# Antibody changes at a strand-and-loop surface of a DUF2283 protein

The antibody Fv covers a patch of a bacterial DUF2283 domain-containing protein where several strands meet two loops. One loop carries a pair of prolines and the other carries branched hydrophobic side chains, while the strands present tyrosines among polar and charged residues.

Target sequence: MYPENSKTNVVINYDKKNDILYVSFGPPRPSYSVAEIDDVFIMKDIVTQEYSGLKILDFLERLNDGSLRDLNLPFCFDFEELEREFKRNCNCNSNN

Starting Fv: VH: QVQLVQSGAEVKKPGASVKVSCKASGYTITDYLLSWVRQAPGQGLEWMGVIINPDNTLYAQKLQGRVTMTTDTSTSTAYMELRSLRSDDTAVYYCARLTYKGLDVWGQGTTVTVSS VL: DIQMTQSPSSLSASVGDRVTITCRASEDVFEWLSWYQQKPGKAPKLLIYAADDLETGVPSRFSGSGSGTDFTLTISSLQPEDFATYYCQQWNNLTTFGQGTKLEIK

Folding the sequences together gives this model.
């Protein structure tokens, strides 16, 4: 189940060196990978066993070819919103 | 007072098995996860695994197939069994409670010596 | 697997010195890094969690800092009881320990 309440906070962190996007459902939490779908790792909180986020390899490549939107996750996730948020933050965060 | 108390030292021959116990007191053992860590003489800490629930146990890849971790809730005791022992399994074995802080409470350690 | 590399592997210092130990992760571990102290013959003891939060009972001369891939443990004024081996541990993808840093009296 995607962690849902009336306001779901998704936190993104981009590792530019490795081209990995980390998507956290709420604050980042101690985690492990329970599944991999096309180089997207589905993460769970090791303590609570709730889904904690996604680890997306080769993120810029996947952003450019649109392949993230076709993933069959075990929960609902708005990749279109994720991509919009990244592009907005990428223009700002590239100067940091 | 939260405590983890482990079973005593063991001396084993290569090819044998060892089962180390870890008794929890001062908290309900099923409220937190329990992990196992070992340390060979003069070496660093090596994570061995954790039991999430009876159907989901995470073991270090190096030990996969040789280790079994279980919990007996009626006695508040966790167990780690390591099979097909080799001389490089000689180490101090620790149980430790897993929380968001990491391993916040540790057992006193159990020395396992594997020698012919 | 996320590799954790500590520097230095060992160091000698005097009582009263400021000591700094570093830990580097092979990929982003955010703030999910713990520091442990281990004295000979004893189990490790949690010092710092979430990179910079002191565990209950840990003296204020210990501090942690960093996020992402680079982390630092600092002892501001070394005491005799601080001579020990220190380990970092990440919790962002399962867990891995650093190889340890042995702090010895000079």
């Amino acid at each position: 189940m995607y962690p849902e309440n009336s306001k779901t906070n998704v936190v993104i962190n981009y590792d530019k060196k490795n081209d990995i996007l980390y998507v956290s459902f709420g604050p980042p939490r101690p985690s492990y990978s329970v599944a991999e779908i096309d180089d997207v790792f589905i993460m769970k909180d090791i303590v609570t066993q709730e889904y904690s986020g996604l680890k997306i390899l080769d993120f810029l490549e996947r952003l450019n070819d649109g392949s993230l939107r076709d993933l069959n996750l075990p929960f609902c996730f708005d990749f279109e919103e994720l991509e919009r948020e990244f592009k907005r933050n990428c223009n700002c965060n590239s100067n940091n | 007072q939260v405590q983890l108390v482990q079973s005593g030292a063991e001396v084993k021959k290569p090819g044998a098995s060892v089962k180390v116990s870890c008794k929890a007191s001062g908290y309900t053992i099923t409220d937190y996860l329990l992990s196992w860590v070992r340390q060979a003489p003069g070496q660093g800490l090596e994570w061995m695994g954790v039991i999430i629930n009876p159907d989901n146990t995470l073991y270090a890849q190096k030990l996969q197939g040789r280790v079994t971790m279980t919990t007996d809730t009626s006695t508040s005791t966790a167990y780690m069994e390591l099979r097909s022992l080799r001389s490089d399994d000689t180490a101090v074995y620790y149980c430790a409670r897993l929380t968001y802080k990491g391993l916040d409470v540790w057992g006193q350690g159990t020395t396992v010596t594997v020698s012919s | 697997d996320i590799q954790m590399t500590q520097s230095p592997s060992s160091l000698s210092a005097s009582v009263g010195d400021r000591v700094t130990i570093t830990c580097r992760a092979s990929e982003d571990v955010f703030e999910w890094l713990s520091w442990y102290q281990q004295k000979p013959g004893k189990a490790p003891k949690l010092l710092i969690y979430a990179a910079d939060d002191l565990e209950t009972g840990v003296p204020s001369r210990f501090s942690g800092s960093g996020s992402g891939t680079d982390f630092t443990l600092t002892i501001s004024s070394l005491q005799p009881e601080d001579f020990a081996t220190y380990y970092c541990q990440q919790w962002n993808n399962l867990t891995t320990f650093g190889q340890g840093t042995k702090l010895e009296i000079k």

Numbering runs sequentially along each chain rather than by an antibody scheme. The prefixes H: and L: mark the heavy and light chains, and unprefixed residues belong to the target. All structures and binding changes here are computational predictions, not experimental observations.

At the start, the heavy chain covers Asp45, Ile46 and Gln49, and the light chain covers Asn13, Tyr22, Pro28, Arg29, Ser31 and Lys55. Both reach Pro30 and Tyr32. Each variant is built on and compared with the baseline, the best design up to that point.

## H:L33I and H:I52K

H:Leu33 in CDR-H1 packs against Ile46, and H:Ile52 in CDR-H2 lies against Gln49. Changing them to isoleucine and lysine is predicted to destabilize the complex. The model finds no reliable placement for this variant. Branching nearer the backbone or adding a charge could disturb the fit, but the two effects cannot be separated.

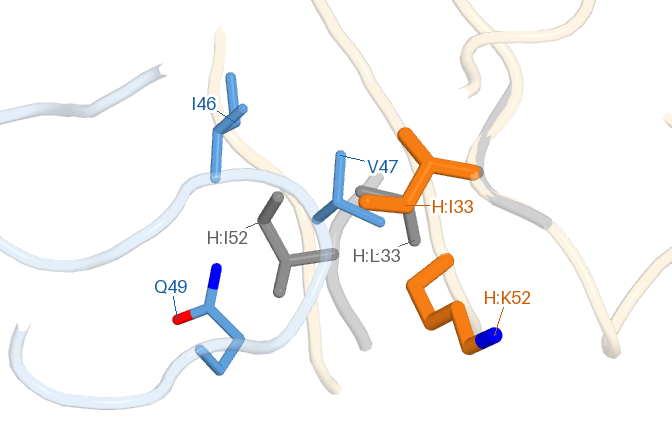
H:L33I and H:I52K, overlaid on the baseline pose near Ile46, Val47 and Gln49, with old side chains gray, new ones orange and target residues blue. In every panel, a dashed line is a polar contact in that particular model; some don't hold up in repeat predictions, and the text doesn't count them.

## H:L33F and H:L98S

H:Leu33 and the CDR-H3 residue H:Leu98 both touch Ile46. With phenylalanine and serine in their places, predicted binding is weaker and the docking is uncertain. One side chain grows while the other becomes small and polar, which may spoil the hydrophobic cover over Ile46.

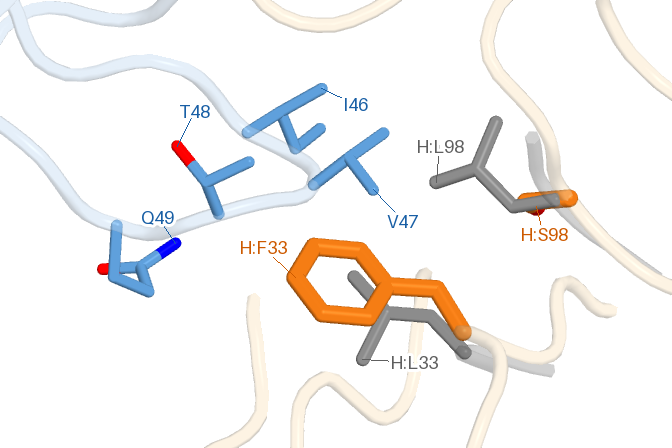
H:L33F and H:L98S, overlaid on the baseline pose beside Ile46, Val47, Thr48 and Gln49.

## L:F30M

In CDR-L1, L:Phe30 rests on Asn13, Tyr22 and Pro28. Methionine here is predicted to be harmful, and no dependable pose emerges. A flexible chain probably cannot replace the flat, rigid face that a ring offers to tyrosine and proline.

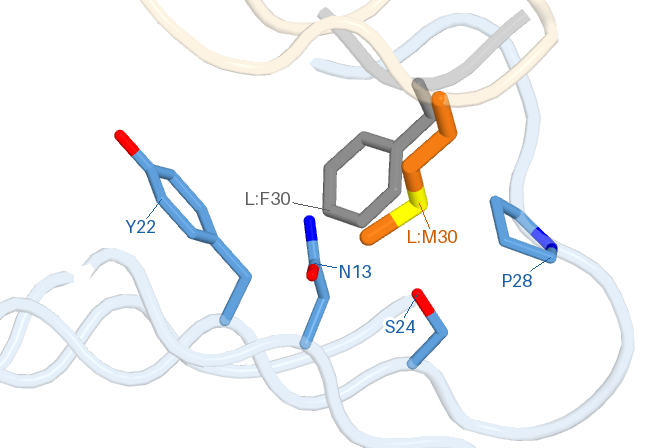
L:F30M with Asn13, Tyr22, Ser24 and Pro28.

## H:I52V and H:L98H

This variant shortens H:Ile52, which touches Gln49, and puts histidine in place of H:Leu98, which touches Ile46. It is predicted to bind more weakly, with its position on the target unresolved. Both changes reduce hydrophobic character near the same loop, a possible explanation.

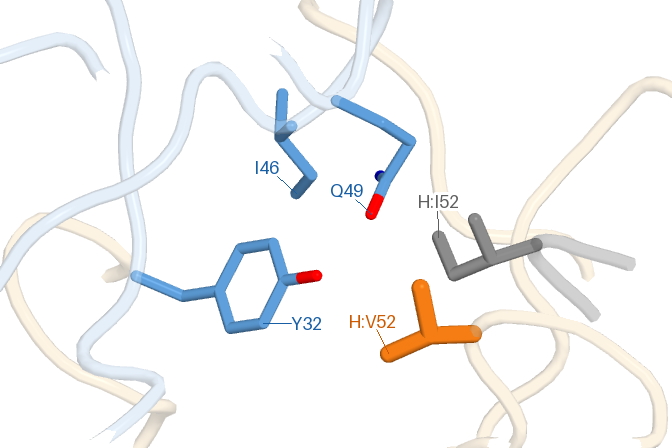
H:I52V with Tyr32, Ile46 and Gln49.

## L:F30Y and L:L94M

L:Phe30, against Asn13, Tyr22 and Pro28, gains a hydroxyl. Methionine replaces L:Leu94 in CDR-L3, which packs on Tyr32 and shares a backbone hydrogen bond with Ser31. The modelled interface deteriorates, leaving no trustworthy contacts to inspect. The hydroxyl may be hard to accommodate, or methionine may fit Tyr32 less well.

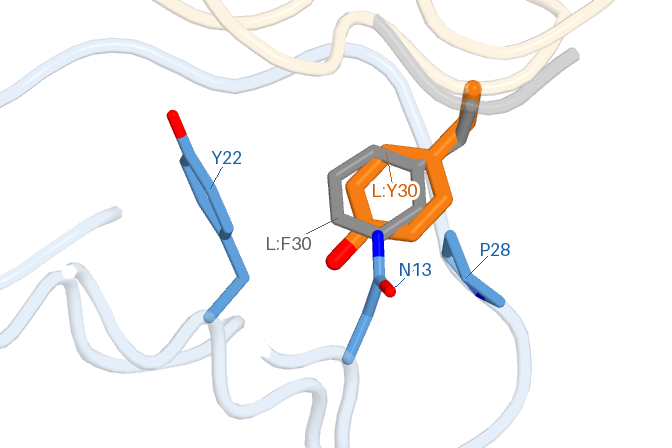
L:F30Y with Asn13, Tyr22 and Pro28.

## H:Y100W

H:Tyr100 in CDR-H3 packs on Pro30 and Asp45 and hydrogen-bonds to the latter. Tryptophan is predicted to destabilize the complex, and the Fv has no well-defined pose. The indole is bulkier and puts its donor elsewhere, so it probably cannot reproduce tyrosine's combination of packing and bonding.

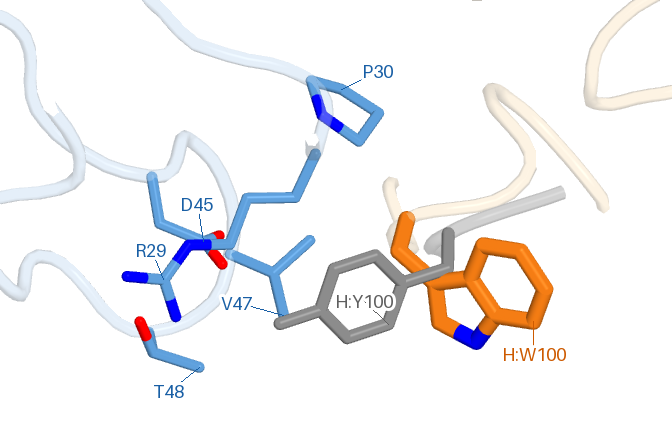
H:Y100W with Arg29, Pro30, Asp45, Val47 and Thr48.

## H:I52V

Here the only change is to trim H:Ile52, the neighbor of Gln49, to valine. Predicted binding is weaker, again without a reliable docking. Losing a single carbon is enough, suggesting that isoleucine's reach matters.

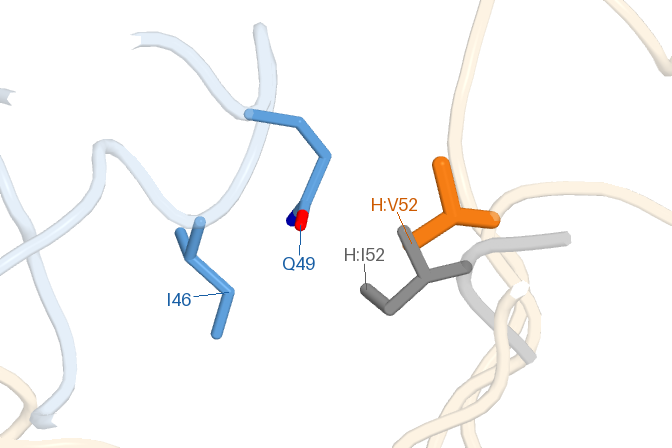
H:I52V with Ile46 and Gln49.

## H:L58I and L:N92F

H:Leu58 in CDR-H2 packs on Tyr32, while L:Asn92 in CDR-L3 only grazes Tyr22, Ser31 and Met43. With isoleucine and phenylalanine, the Fv is predicted to bind much more tightly, and this variant becomes the baseline.

H:Ile58 keeps the Tyr32 contact. L:Phe92 lies against Pro28 and Arg29 and makes a backbone hydrogen bond with Ser31. Elsewhere, H:Ile52 gains Tyr32 and Ile46, and H:Asn56 hydrogen-bonds to Gln49. H:Leu98 loses Ile46, L:Trp32 loses its packing on Pro28, and L:Trp91 loses its bond to Ser31. Filling an underused space with a hydrophobic side chain is a plausible reason for the gain, though this variant isolates neither change.

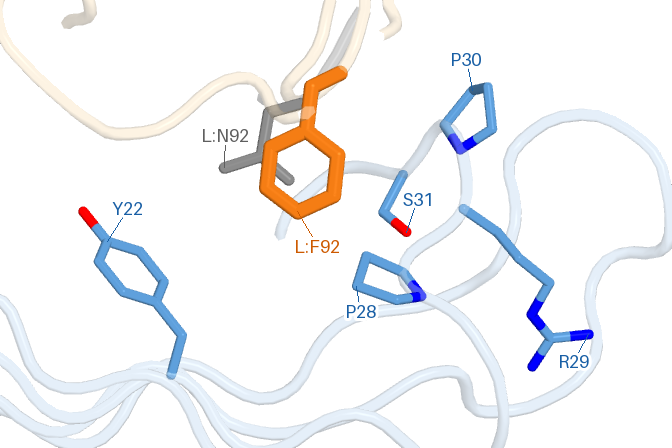
L:N92F with Tyr22, Pro28, Arg29, Pro30 and Ser31.

## H:N56L and L:W91M

Leucine replaces H:Asn56, which hydrogen-bonds to Gln49, and methionine replaces L:Trp91, which packs on Pro30. The pair is predicted to stabilize the complex and is carried forward. Yet H:Leu56 only brushes Tyr32 and Gln49, and L:Met91 is in marginal contact with Pro30 and Ser31. These contacts do not explain the improvement.

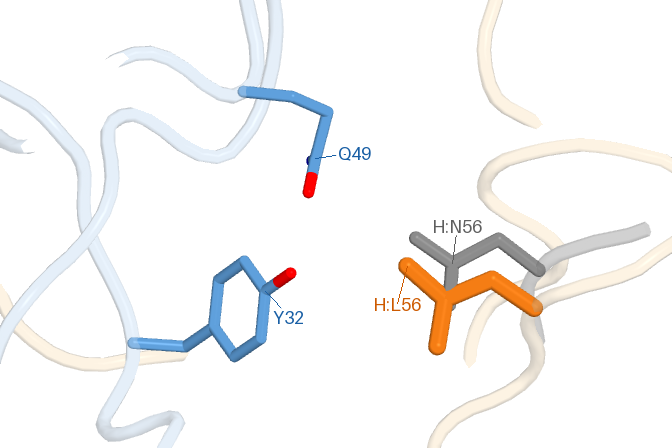
H:N56L with Tyr32 and Gln49.

## H:L33F and L:D28K

H:Leu33, against Ile46, becomes phenylalanine, and L:Asp28 in CDR-L1, which scarcely reaches Asp15, becomes lysine. Together they are predicted to be harmful. H:Phe33 still meets Ile46, as H:Leu98 now does too, and L:Lys28 packs on Tyr22 and forms a hydrogen bond with Asp15 that involves backbone. However, H:Ile52 leaves Tyr32 and L:Phe92 leaves Pro28. The new contacts may come at the expense of a better overall fit.

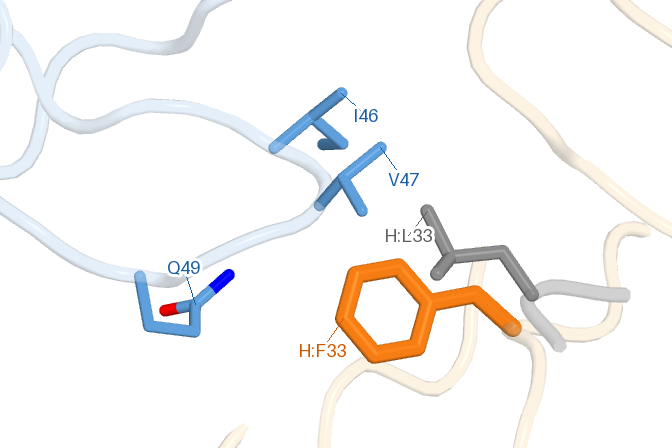
H:L33F with Ile46, Val47 and Gln49.

## L:F92P and L:N93D

In this baseline, L:Phe92 packs on Tyr22, Pro28 and Arg29 and bonds to Ser31 backbone to backbone. L:Asn93 lightly touches Ser31, Tyr32, Ser33, Met43 and Lys55. With proline and aspartate, predicted binding is far weaker and no credible pose remains. Proline restricts the backbone and lacks an amide hydrogen, so it may disrupt the pairing of CDR-L3 with the target strand. The added charge could also contribute.

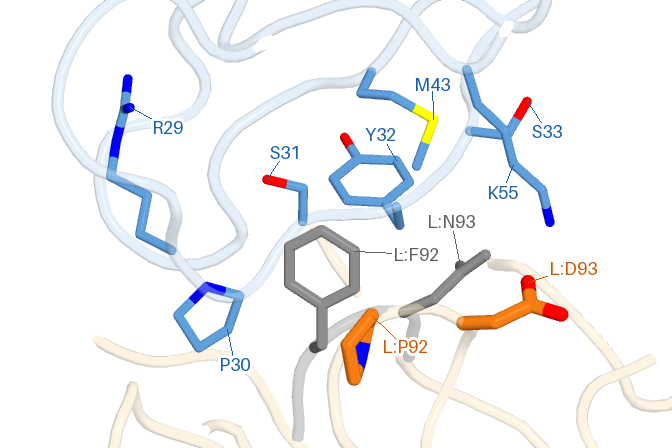
L:F92P and L:N93D with Arg29, Pro30, Ser31, Tyr32, Ser33, Met43 and Lys55.

## H:I58V and L:F30L

Valine replaces H:Ile58 on Tyr32, and leucine replaces L:Phe30 on Asn13 and Pro28. The modelled interface deteriorates sharply. H:Val58 retains Tyr32, but L:Leu30 keeps only Pro28, although L:Asp28 picks up a hydrogen bond to Asn13. Loss of the ring is a likely contributor, in line with L:F30M, but the shorter H:Val58 may share the cost.

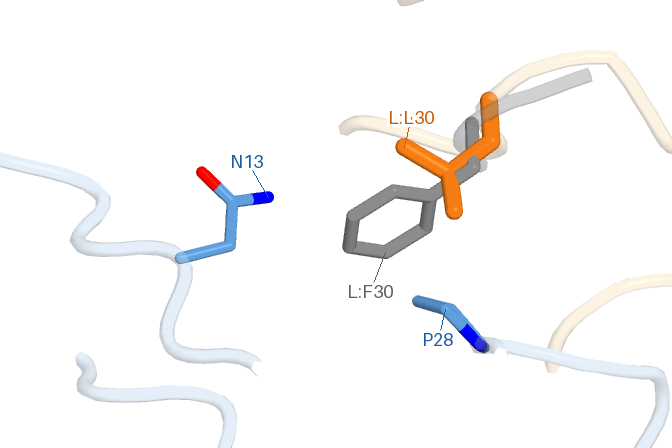
L:F30L with Asn13 and Pro28.

## L:W32V

L:Trp32 in CDR-L1 packs on Arg29 and Pro30 and hydrogen-bonds to the backbone of Pro28. The valine variant is predicted to bind more tightly and becomes the baseline.

L:Val32 gives up the hydrogen bond but packs on all three loop residues. L:Asp28 now contacts Tyr22 and both packs on and hydrogen-bonds to Asn13. Meanwhile, L:Phe92 loses Pro28 and Arg29, and H:Ile52 loses Tyr32. The smaller side chain may let CDR-L1 settle more closely against the target.

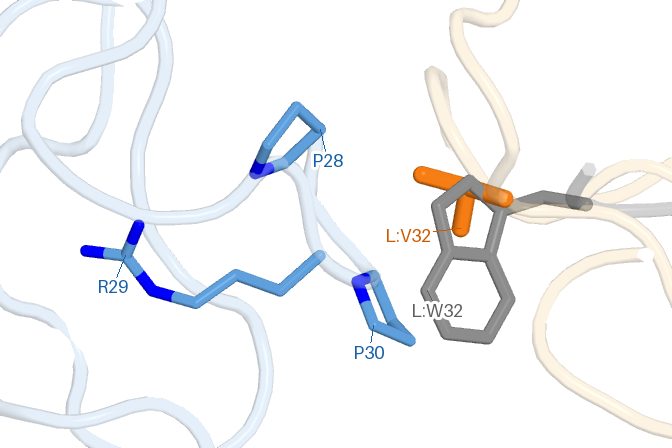
L:W32V with Pro28, Arg29 and Pro30.

## L:F30Y and L:V32R

L:Phe30 now spans Val11, Ile12, Asn13, Tyr22 and Pro28, and L:Val32 sits against Pro28, Arg29 and Pro30. Tyrosine and arginine at these positions are predicted to destabilize the complex severely, and the model cannot place the Fv with confidence. Arginine brings length and positive charge close to Arg29, while the hydroxyl enters a largely nonpolar spot. Either could be responsible.

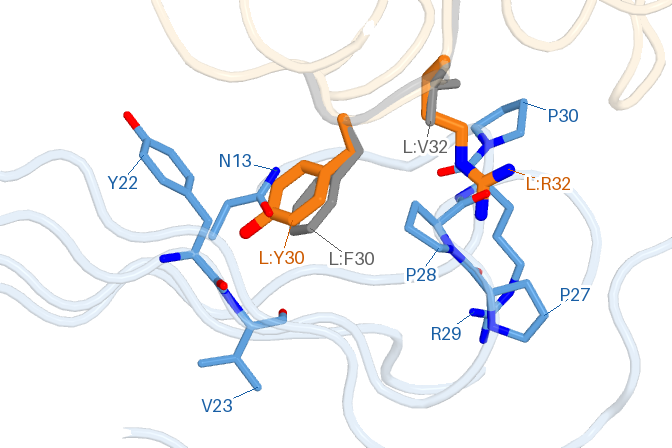
L:F30Y and L:V32R, overlaid on the baseline pose near Asn13, Tyr22, Val23 and the loop from Pro27 to Pro30.

## H:L33V and L:F92L

H:Leu33, which packs on Ile46 and Val47, shrinks to valine, and L:Phe92, which packs on Tyr22, becomes leucine. The pair is predicted to be harmless but offers no gain, so the baseline stays. Both new side chains touch the target only lightly, and H:Tyr100 loses its packing on Pro30 and Val47. New contacts may compensate: H:Ile52 with Tyr32, H:Leu98 with Ile46, and L:Phe30 with Val23.

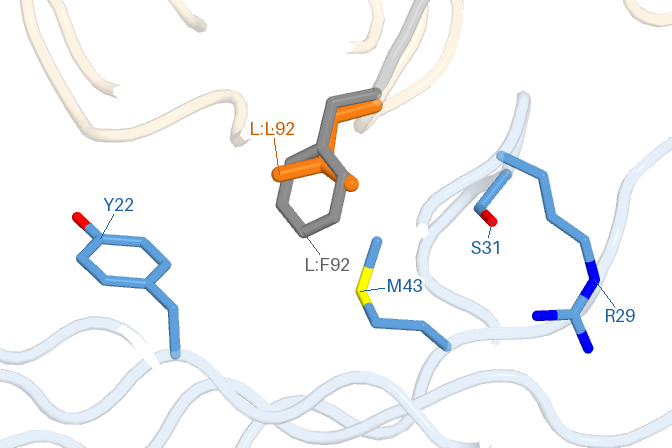
L:F92L with Tyr22, Arg29, Ser31 and Met43.

## H:I58L

H:Ile58, against Tyr32, returns to the starting leucine. Predicted binding is essentially unchanged, and the baseline keeps isoleucine. Leucine makes the same contact, so either isomer appears to serve. This points to L:N92F as the source of their earlier joint gain, although the surrounding sequence has since changed.

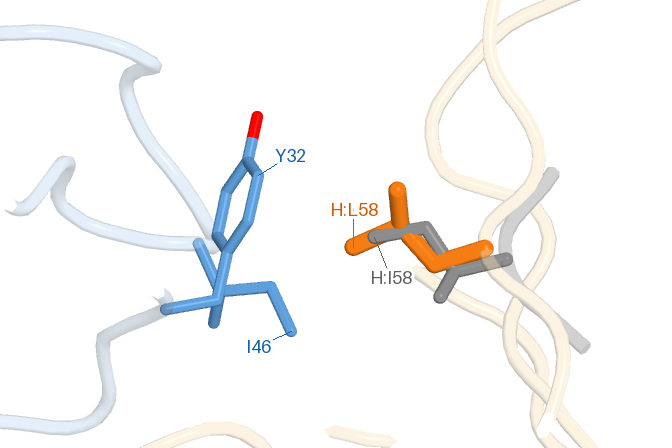
H:I58L with Tyr32 and Ile46.

## H:L56R and L:V32W

Arginine replaces H:Leu56, which skims Tyr32 and Gln49, and tryptophan replaces L:Val32 on Pro28, Arg29 and Pro30. This variant is predicted to bind more weakly. H:Arg56 packs on Tyr32, L:Trp32 covers the loop and restores its hydrogen bond to Pro28, and L:Phe92 regains Arg29 and the Ser31 bond. But L:Asp28 loses Asn13 and L:Phe30 loses Val11. This fits the idea that tryptophan holds CDR-L1 away from that strand, though the arginine's share is unknown.

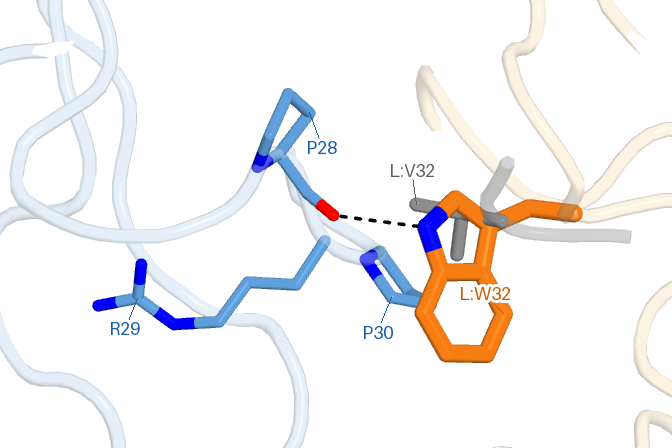
L:V32W with Pro28, Arg29 and Pro30.

## L:D53T and L:M91I

L:Asp53 in CDR-L2, which has no persistent target contact, becomes threonine. L:Met91, now packed on Pro30 and backbone-bonded to Ser31, becomes isoleucine. The changes are predicted to be harmful. L:Thr53 stays out of contact, and L:Ile91 keeps both interactions. L:Phe92 gains Met43 and a backbone bond to Ser31, and H:Leu98 gains Ile46, while H:Ile52 loses Ile46 and L:Phe30 loses Ile12. These exchanges give no clear reason for the outcome.

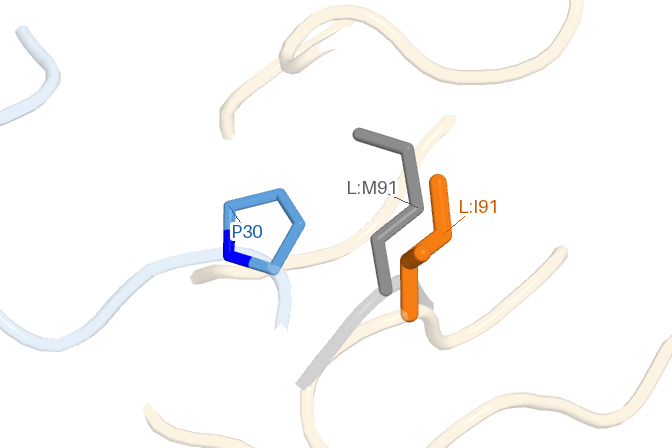
L:M91I with Pro30.

## The resulting design

The best design is the baseline established by L:W32V, which also carries H:N56L, H:L58I, L:W91M and L:N92F. It is predicted to bind much more tightly than the starting Fv, and its interface is modelled with confidence.

Final Fv: VH: QVQLVQSGAEVKKPGASVKVSCKASGYTITDYLLSWVRQAPGQGLEWMGVIINPDLTIYAQKLQGRVTMTTDTSTSTAYMELRSLRSDDTAVYYCARLTYKGLDVWGQGTTVTVSS VL: DIQMTQSPSSLSASVGDRVTITCRASEDVFEVLSWYQQKPGKAPKLLIYAADDLETGVPSRFSGSGSGTDFTLTISSLQPEDFATYYCQQMFNLTTFGQGTKLEIK

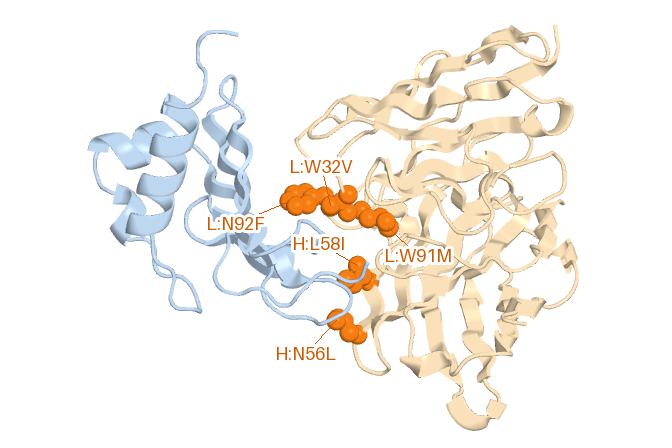
The final complex, with the target pale blue, the Fv pale orange and the side chains that differ from the start as orange spheres.

## What this target wants from a binder

In CDR-L1, the predictions favor phenylalanine at L:30, spanning Val11, Ile12, Asn13, Tyr22 and Pro28, and a compact valine at L:32 against the loop from Pro28 to Pro30. Polar contacts flank this packing: L:Glu27 hydrogen-bonds to Tyr22 and forms a salt bridge with Lys55, and L:Asp28 hydrogen-bonds to Asn13.

In CDR-L3, they favor a backbone that can pair with the strand from Ser31 to Ser33. L:Met91 and L:Leu94 bond to Ser31 while packing on Pro30 and Tyr32, respectively, and L:Asn93 bonds to the backbone of Ser33 and packs on Met43. A hydrophobic residue appears to suit L:92, where phenylalanine meets Tyr22 and leucine is tolerated alongside H:L33V.

In the heavy chain, they favor tyrosine at H:100 for Pro30, Val47 and the hydrogen bond to Asp45. Aliphatic side chains do the rest: leucine at H:33 on Ile46 and Val47, isoleucine at H:52 on Ile46 and Gln49, and leucine or isoleucine at H:58 on Tyr32.

The clearest choices to avoid, each predicted to be worse as a single change, are methionine at L:30, valine at H:52, and tryptophan at H:100 or L:32. Tyrosine or leucine at L:30, arginine at L:32, proline at L:92 and phenylalanine at H:33 are also suspect, though seen only in pairs. Overall, the predictions favor close-fitting side chains over added bulk, and an extra hydrogen bond does not by itself make a better design.